Side-chain replacements in a minibinder against an Enterobacterales hydrolase

The target was a hydrolase from Enterobacterales, with the sequence: MSARRSAGEFWLEIDAGRHWIFLDIDGVLHRAENGSLEFMPVLDHVLTQCPQAGIILSTNWRIGVPREMVLSHFPAGIRERIAGLNPDLDGLVDNHVRYHECMAVVKRFGLQYYTFVDDTARLFPADCPALFLTQRHEGLNTLRAEALIARVNALNSHAHRSGG

The starting 65-residue minibinder had the sequence: QTALRILEKLRKRSSKEEVINHFKLMRDYFEKELEEMIKNNSDKKEVEKFREKYEEMDKELKKLQ

Modelled complex:
């Protein structure tokens, strides 16, 4: 597992028309880096309310380890919605590494609907439209989760209507 | 060394506390897998591969703490 500069790892079909949630863990599924995964039931609620959504993992937890190390932390029902791991890009000229890793996947698969769920704004350009920012010490709490559900469903509802 | 390359990459994008926690997760993962492999009498070459990874992570974690 040398300096993992991969094109990413994908084990489920990446449908360009599906809504893809690029999911961080620290500051999202728990407060800061406390490791509790306290908001995993909240993520389950999000995915239940957004049946069209899939997950690609953007979290640094993926770096340097087999996918099983990360996936083992997710309940089976959520794990079945996780289709891949972001590429690991290194040597970038700016500090927007997470953005570039996410956008590499967006461009590779021609993704039409996507949301970057993350607590670290500095890893993305200013005013990044796809960024759904959590507060590091609040995470994906219930209130924030309802906003995420609304965002995901609104974008997909527009896609269905544009078919007209 | 693989552990050092991972450490360098993480330091560019994570706080010290996040790096420490990542190394704890890696160490615990490899320790758990190693225990299961030994219990299941897995191939010795694979056991040694995982043991080396565990030791690398543990070594770097001790330096970080």

All structures and outcomes described here were predicted by computation, and none was measured in an experiment.

1. Binder L25, in helix 2, rested against target W61 and M69. The replacement L25→V tended to worsen predicted binding, and the starting design remained the baseline. Valine kept target M69 but no longer reached W61, and the salt bridge from binder R13 to target D88 was also lost. The shorter side chain probably underfilled this hydrophobic site.

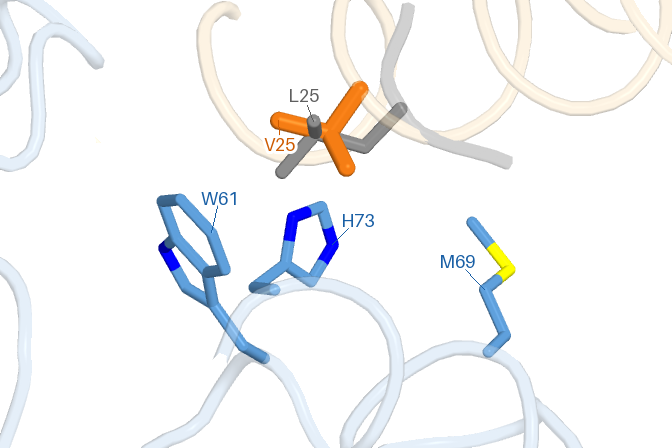
L25→V near target W61, M69 and H73, with the old side chain in gray, the new one in orange and target residues in blue. Here and below, any dashes link polar atoms that lie close in one sampled model; the description keeps to bonds found in a majority of the models.

2. Binder F30, in helix 2, had no stable contact with the target. F30→Y was modelled as a probably neutral change and was not retained. Tyrosine only grazed target P66, suggesting that the added hydroxyl had little to engage. A hydrogen bond from binder R13 to target N60 disappeared without evident cost.

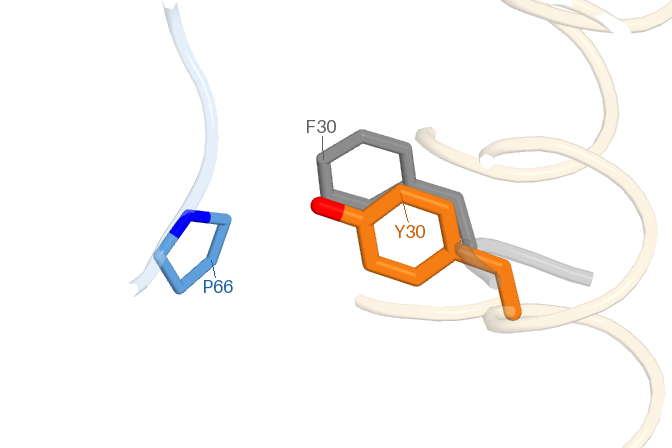
F30→Y beside target P66.

3. This step combined Q1→M, at an N-terminus with no stable target contact, and E18→D in helix 2. Binder E18 had formed a salt bridge with target R136 while lying against target E33 and near D26, both acidic. The pair was expected to raise affinity and became the baseline. D18 kept the bridge and lay against target D26 instead of E33, whereas M1 only brushed target S2 and D88. Binder R5 gained a salt bridge to target D90, and binder S15 a hydrogen bond to target R136. The shorter acid may have eased repulsion from target E33, but neither replacement was tested alone.

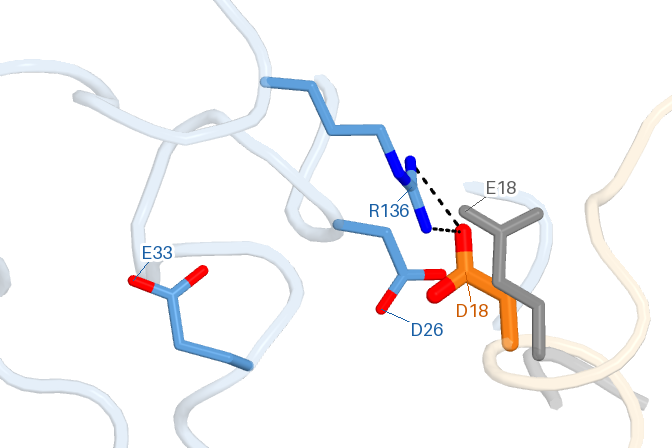
E18→D among target D26, E33 and R136.

4. L25→Q placed an amide where the binder's leucine had met target W61 and M69. Predicted binding went down, and leucine was kept. Glutamine reached target W61 but not M69. Taken with the valine result, this suggested that the site needed both sufficient length and a nonpolar surface.

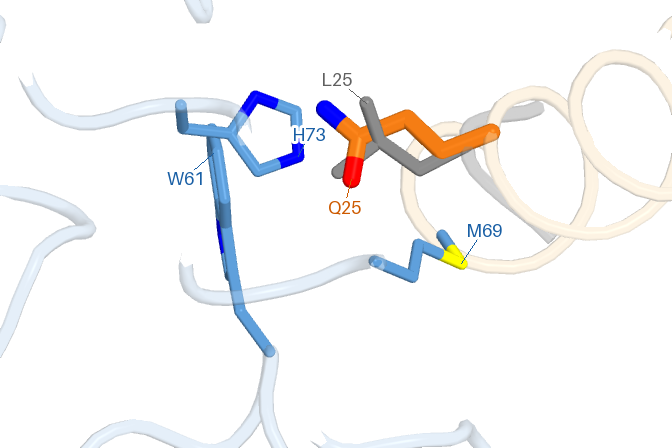
L25→Q with target W61, M69 and H73.

5. M1→I changed the terminal residue that brushed target S2 and D88, and D18→P changed the helix 2 partner of target R136. Together they worsened predicted binding greatly and were discarded. I1 lay against target G64 and P18 against target E33, while target R136 lost both the salt bridge and its hydrogen bond with binder S15. Proline, which has no charge and restricts the backbone, was a plausible cause, although its effect was not isolated.

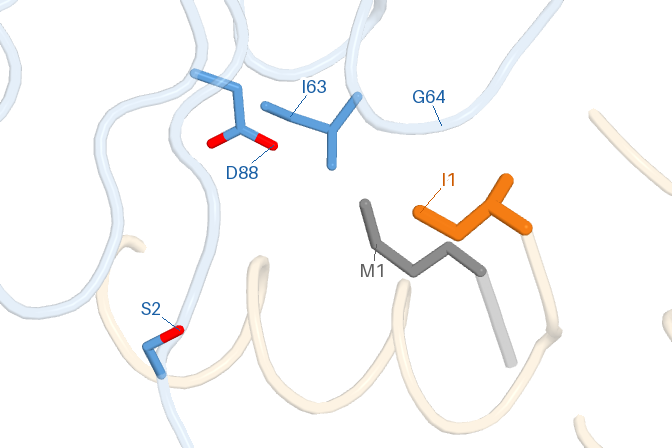
M1→I near target S2, I63, G64 and D88.

6. Binder M26, within helix 2, contacted target V65. M26→P gave what was probably a worse binder in the model, so methionine stayed. Proline touched target G64 and V65, but the links from binder R13 to target D88 and from binder S15 to target R136 were lost. Proline cannot donate a backbone hydrogen bond and may have distorted the helix enough to disturb these distant contacts.

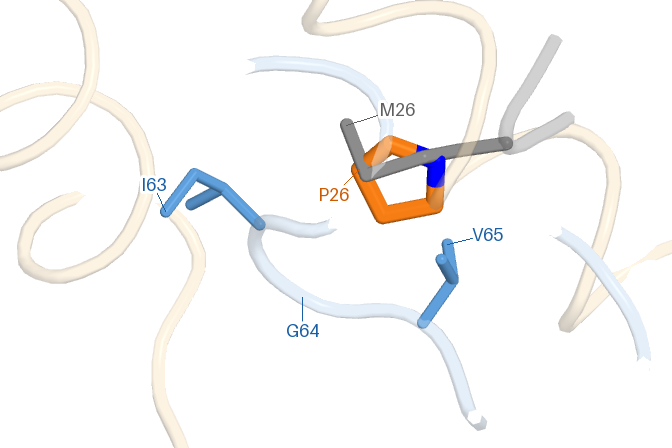
M26→P alongside target I63, G64 and V65.

7. Binder H22, in helix 2, leaned on target W61 and hydrogen-bonded to the backbone of target I63. H22→Q was expected to raise affinity for the target and was carried forward. Glutamine bonded instead to the backbone of target N60 and fitted against both N60 and W61. Target M69 exchanged its contact with binder L25 for one with binder M26. The flexible amide probably matched the backbone here better than the rigid ring had.

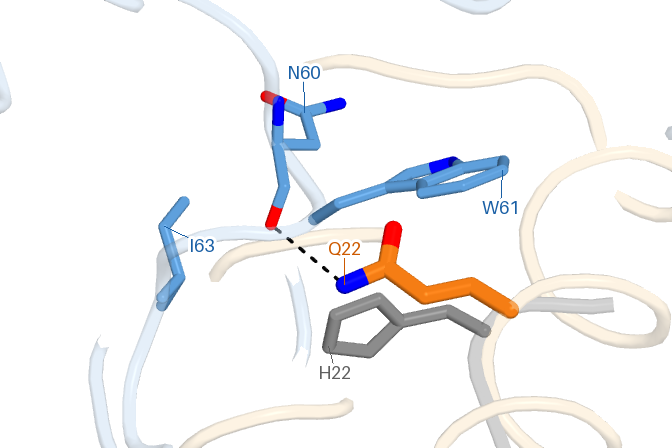
H22→Q with target N60, W61 and I63.

8. E17→N removed a negative charge in binder helix 2 that lay against the likewise negative target E33. Computed binding stayed about the same, and the baseline was unchanged. Asparagine made only marginal contact with target E33, so reduced repulsion may have been offset by reduced packing.

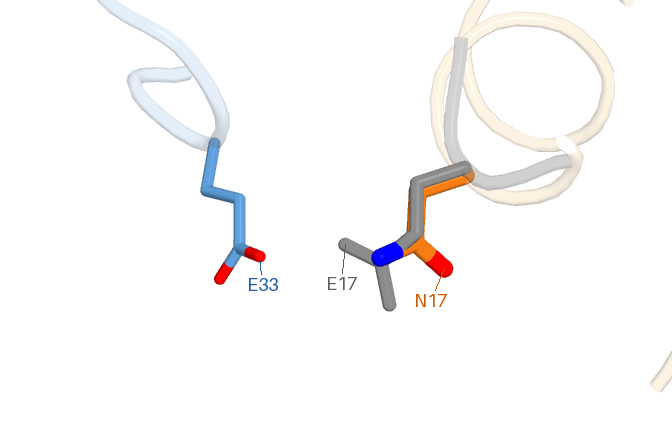
E17→N beside target E33.

9. Binder N21, in helix 2, only skimmed target E33 and N34. N21→K tended to worsen predicted binding and was dropped. Lysine lay against target E33 without forming a salt bridge, while the hydrogen bonds from binder K12 to target R122 and from binder S15 to target R136 disappeared. Accommodating the longer side chain may have unsettled the region around the binder's interhelical loop.

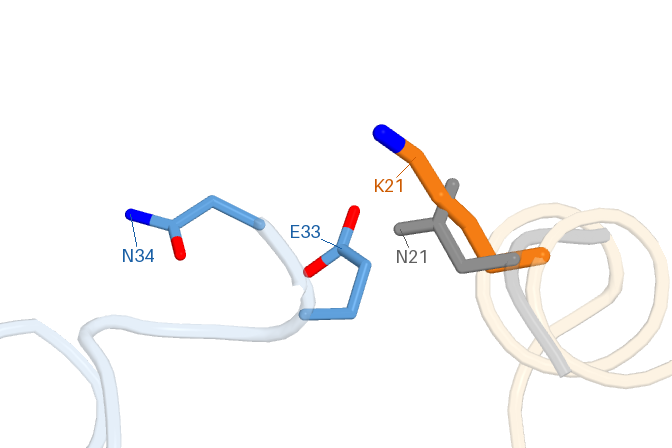
N21→K near target E33 and N34.

10. L10→F and K12→Q were made together in helix 1, where L10 had touched target N60 and K12 had made a backbone hydrogen bond with target R122. The variant was modelled as probably a worse binder and was not kept. F10 reached target I63 as well as N60, but Q12 lacked the hydrogen bond. Binder Q22 shifted from the backbone of target N60 to its side chain and left target W61. The bulky ring may have crowded this area, though either replacement could have been responsible.

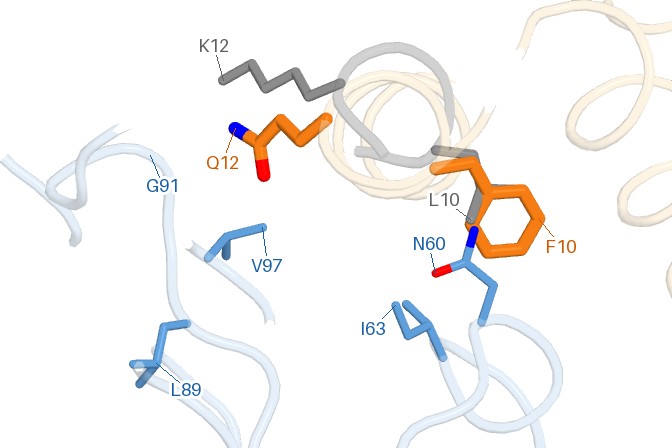
L10→F and K12→Q with target N60, I63, L89, G91 and V97.

11. L10→V shortened the same helix 1 side chain, which in the baseline contacted target N60. It was expected to raise affinity and entered the baseline. Valine touched both target N60 and I63, and binder E17 gained a hydrogen bond to the backbone of target E33. Because phenylalanine had reached the same residues, the benefit probably came from a compact fit more than from the added contact itself.

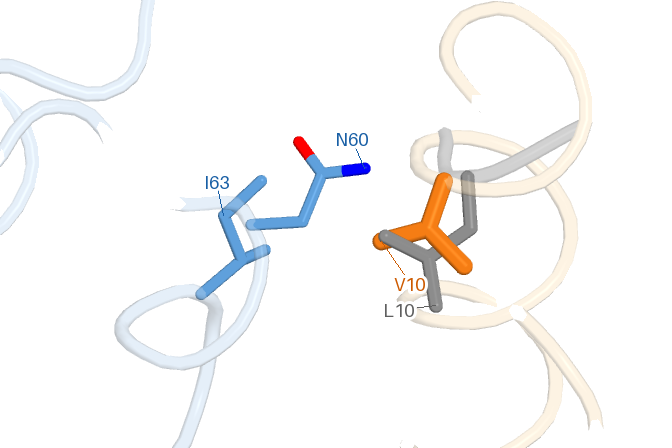
L10→V next to target N60 and I63.

12. This step paired S15→D in the loop with E17→N in helix 2. Binder S15 had hydrogen-bonded to target R136, and binder E17 by now both bonded to the backbone of target E33 and formed a salt bridge with target R136. Predicted binding went down, and neither replacement was retained. D15 formed its own bridge to target R136, while N17 merely rested against target E33. Asparagine had been tolerated in step 8, so either glutamate had become more valuable in this baseline or aspartate suited the loop poorly.

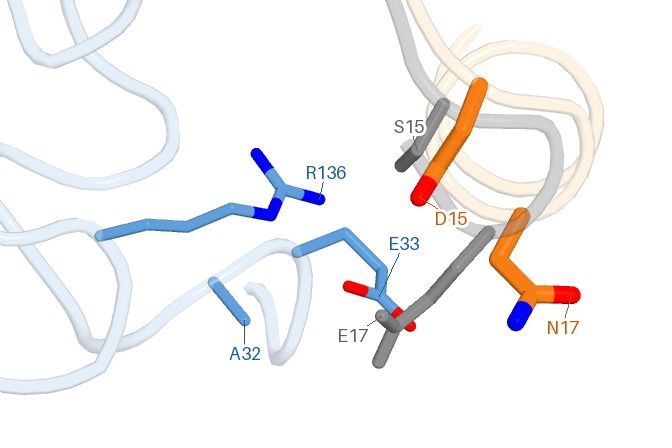
S15→D and E17→N near target A32, E33 and R136.

13. Binder Y29, in helix 2, lay across target P66, E68 and M69. Y29→T sharply worsened predicted binding, and tyrosine was kept. The binder shifted on the target, with threonine hydrogen-bonding to target H73 and binder F30 and F50 meeting target M69. Binder K12 and E17 lost their hydrogen bonds to the target. The broad aromatic ring had probably anchored this end of the interface in a way that a small polar residue could not.

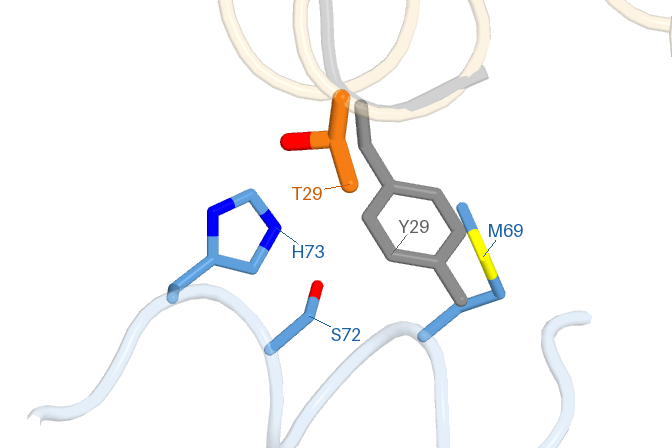
Y29→T with target M69, S72 and H73, the old binder laid onto the new pose.

14. Binder K9, in helix 1, contacted target I63 and formed salt bridges with target D88 and D90. K9→R was computed to be a probably neutral change, and lysine remained. Arginine preserved these interactions, although it approached the positively charged R5 of the target. Either long basic side chain appeared to serve this acidic loop.

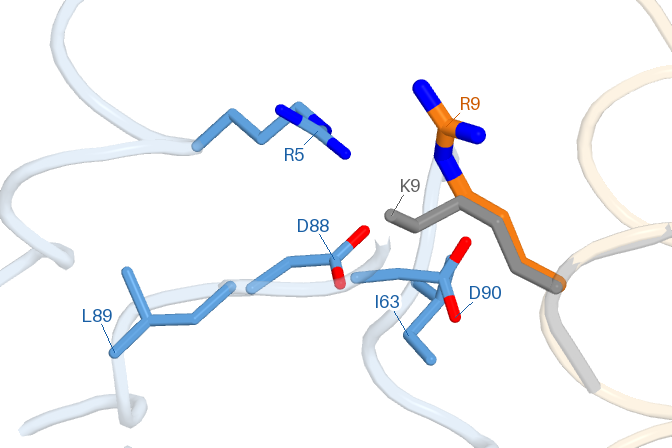
K9→R among target R5, I63, D88, L89 and D90.

15. Q22→G and L25→F altered two helix 2 residues that both touched target W61, with Q22 also bonded to the backbone of target N60. The combination was expected to lower affinity greatly and was rejected. Glycine lost the hydrogen bond and scarcely reached target W61, while phenylalanine spread across target G35, S36, L37, W61 and H73. The missing amide, glycine's low helix propensity and crowding by the ring could each have contributed, and this step did not separate them.

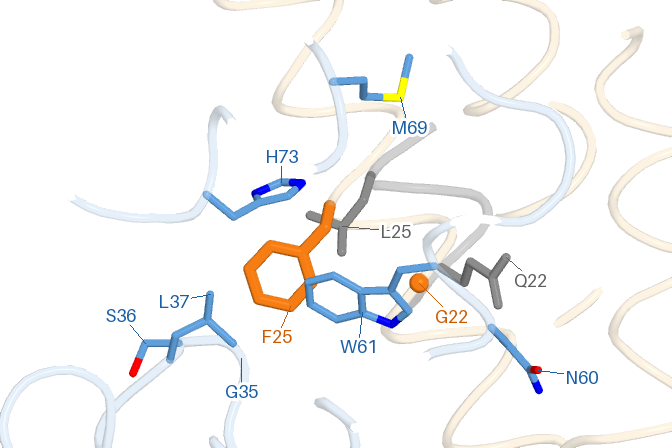
Q22→G and L25→F with target G35, S36, L37, N60, W61, M69 and H73.

16. V10→Q changed the helix 1 residue lying against target N60 and I63, and S15→E changed the loop residue bonded to target R136. Predicted binding fell steeply, and the baseline stood. The variant could not be placed reliably on the target, so no contacts were available to explain the result. Longer polar side chains may have fitted poorly at one or both positions.

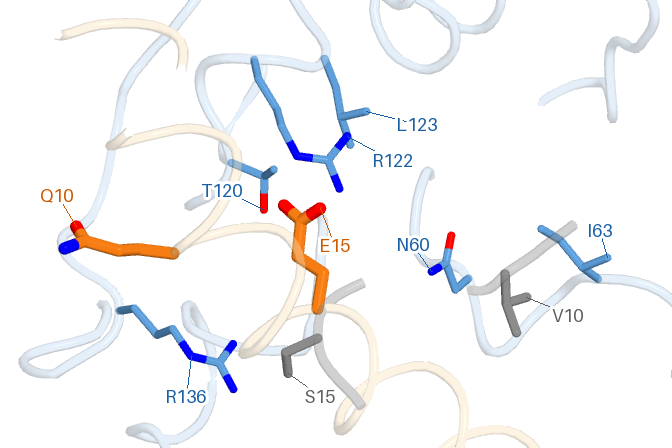
V10→Q and S15→E laid onto the earlier design's pose, with target N60, I63, T120, R122, L123 and R136.

17. Binder E17, in helix 2, engaged the backbone of target E33 and the charge of target R136. E17→L tended to weaken modelled binding and was not adopted. Leucine still touched target E33 but could make neither polar interaction. In this baseline, those interactions apparently outweighed the cost of placing two acids close together.

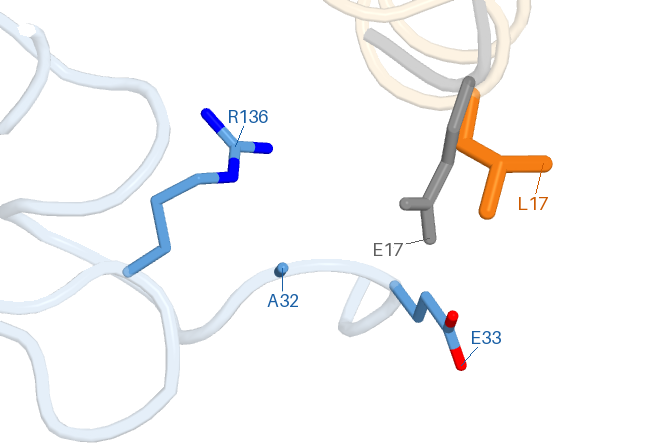
E17→L near target A32, E33 and R136.

18. S15→G removed the side chain through which the binder's loop hydrogen-bonded to target R136. The result was predicted to be a far worse binder, and serine was kept. Glycine only grazed target R122 and the pose moved, with binder K12 and E17 losing their hydrogen bonds and binder Y29 leaving target E68. Loss of the hydroxyl, perhaps with added loop flexibility, probably disturbed the placement of both helices.

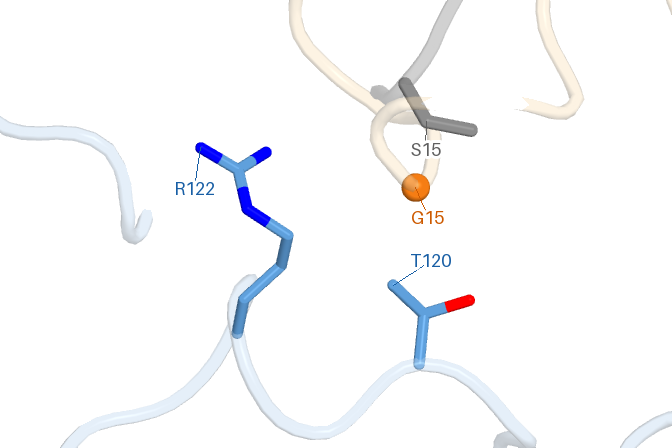
S15→G with target T120 and R122, the old binder laid onto the new pose.

The best design was the baseline reached in step 11, carrying Q1→M, L10→V, E18→D and H22→Q. It was predicted to bind far better than the starting design, and its interface was modelled with confidence. Its sequence was: MTALRILEKVRKRSSKEDVINQFKLMRDYFEKELEEMIKNNSDKKEVEKFREKYEEMDKELKKLQ

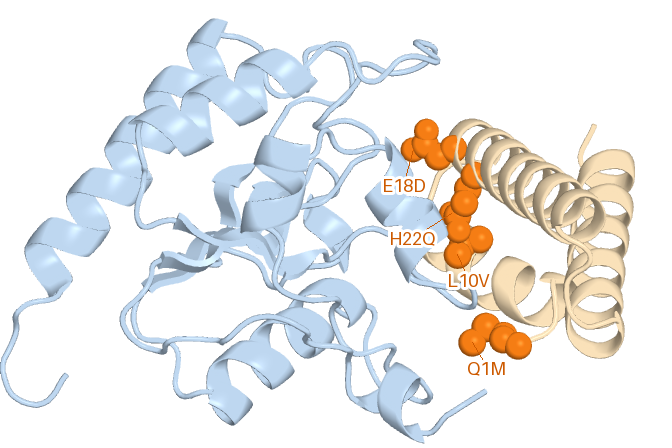
The final complex, with the target in pale blue, the binder in pale orange and the side chains that differ from the start as orange spheres.

At the centre of the site, around target N60, W61 and I63, the predictions favored a compact hydrophobic residue at binder position 10, a glutamine at 22 that could bond to the target backbone, and a leucine at 25, where shorter or polar side chains fared worse. The adjoining surface, formed by target V65, P66, E68 and M69, was covered by binder M26, Y29 and F30, and the aromatic ring at binder position 29 was strongly preferred to threonine.

Around this core, the favored design matched the target's charges. A basic residue at binder position 9, supported by binder R5 and R13, faced target D88, D90 and E101. Target R136 was held by a serine at binder position 15, a glutamate at 17 and an aspartate at 18, the last introduced together with methionine at position 1. The predictions disfavored proline in helix 2, glycine at binder position 15 and lysine at 21. Variants with larger residues at binder positions 10, 15 or 25, or glycine at 22, also fared poorly, although each carried a second replacement. New contacts generally did not compensate when the polar links to target N60 and R136 were disturbed or the binder was shifted from its pose.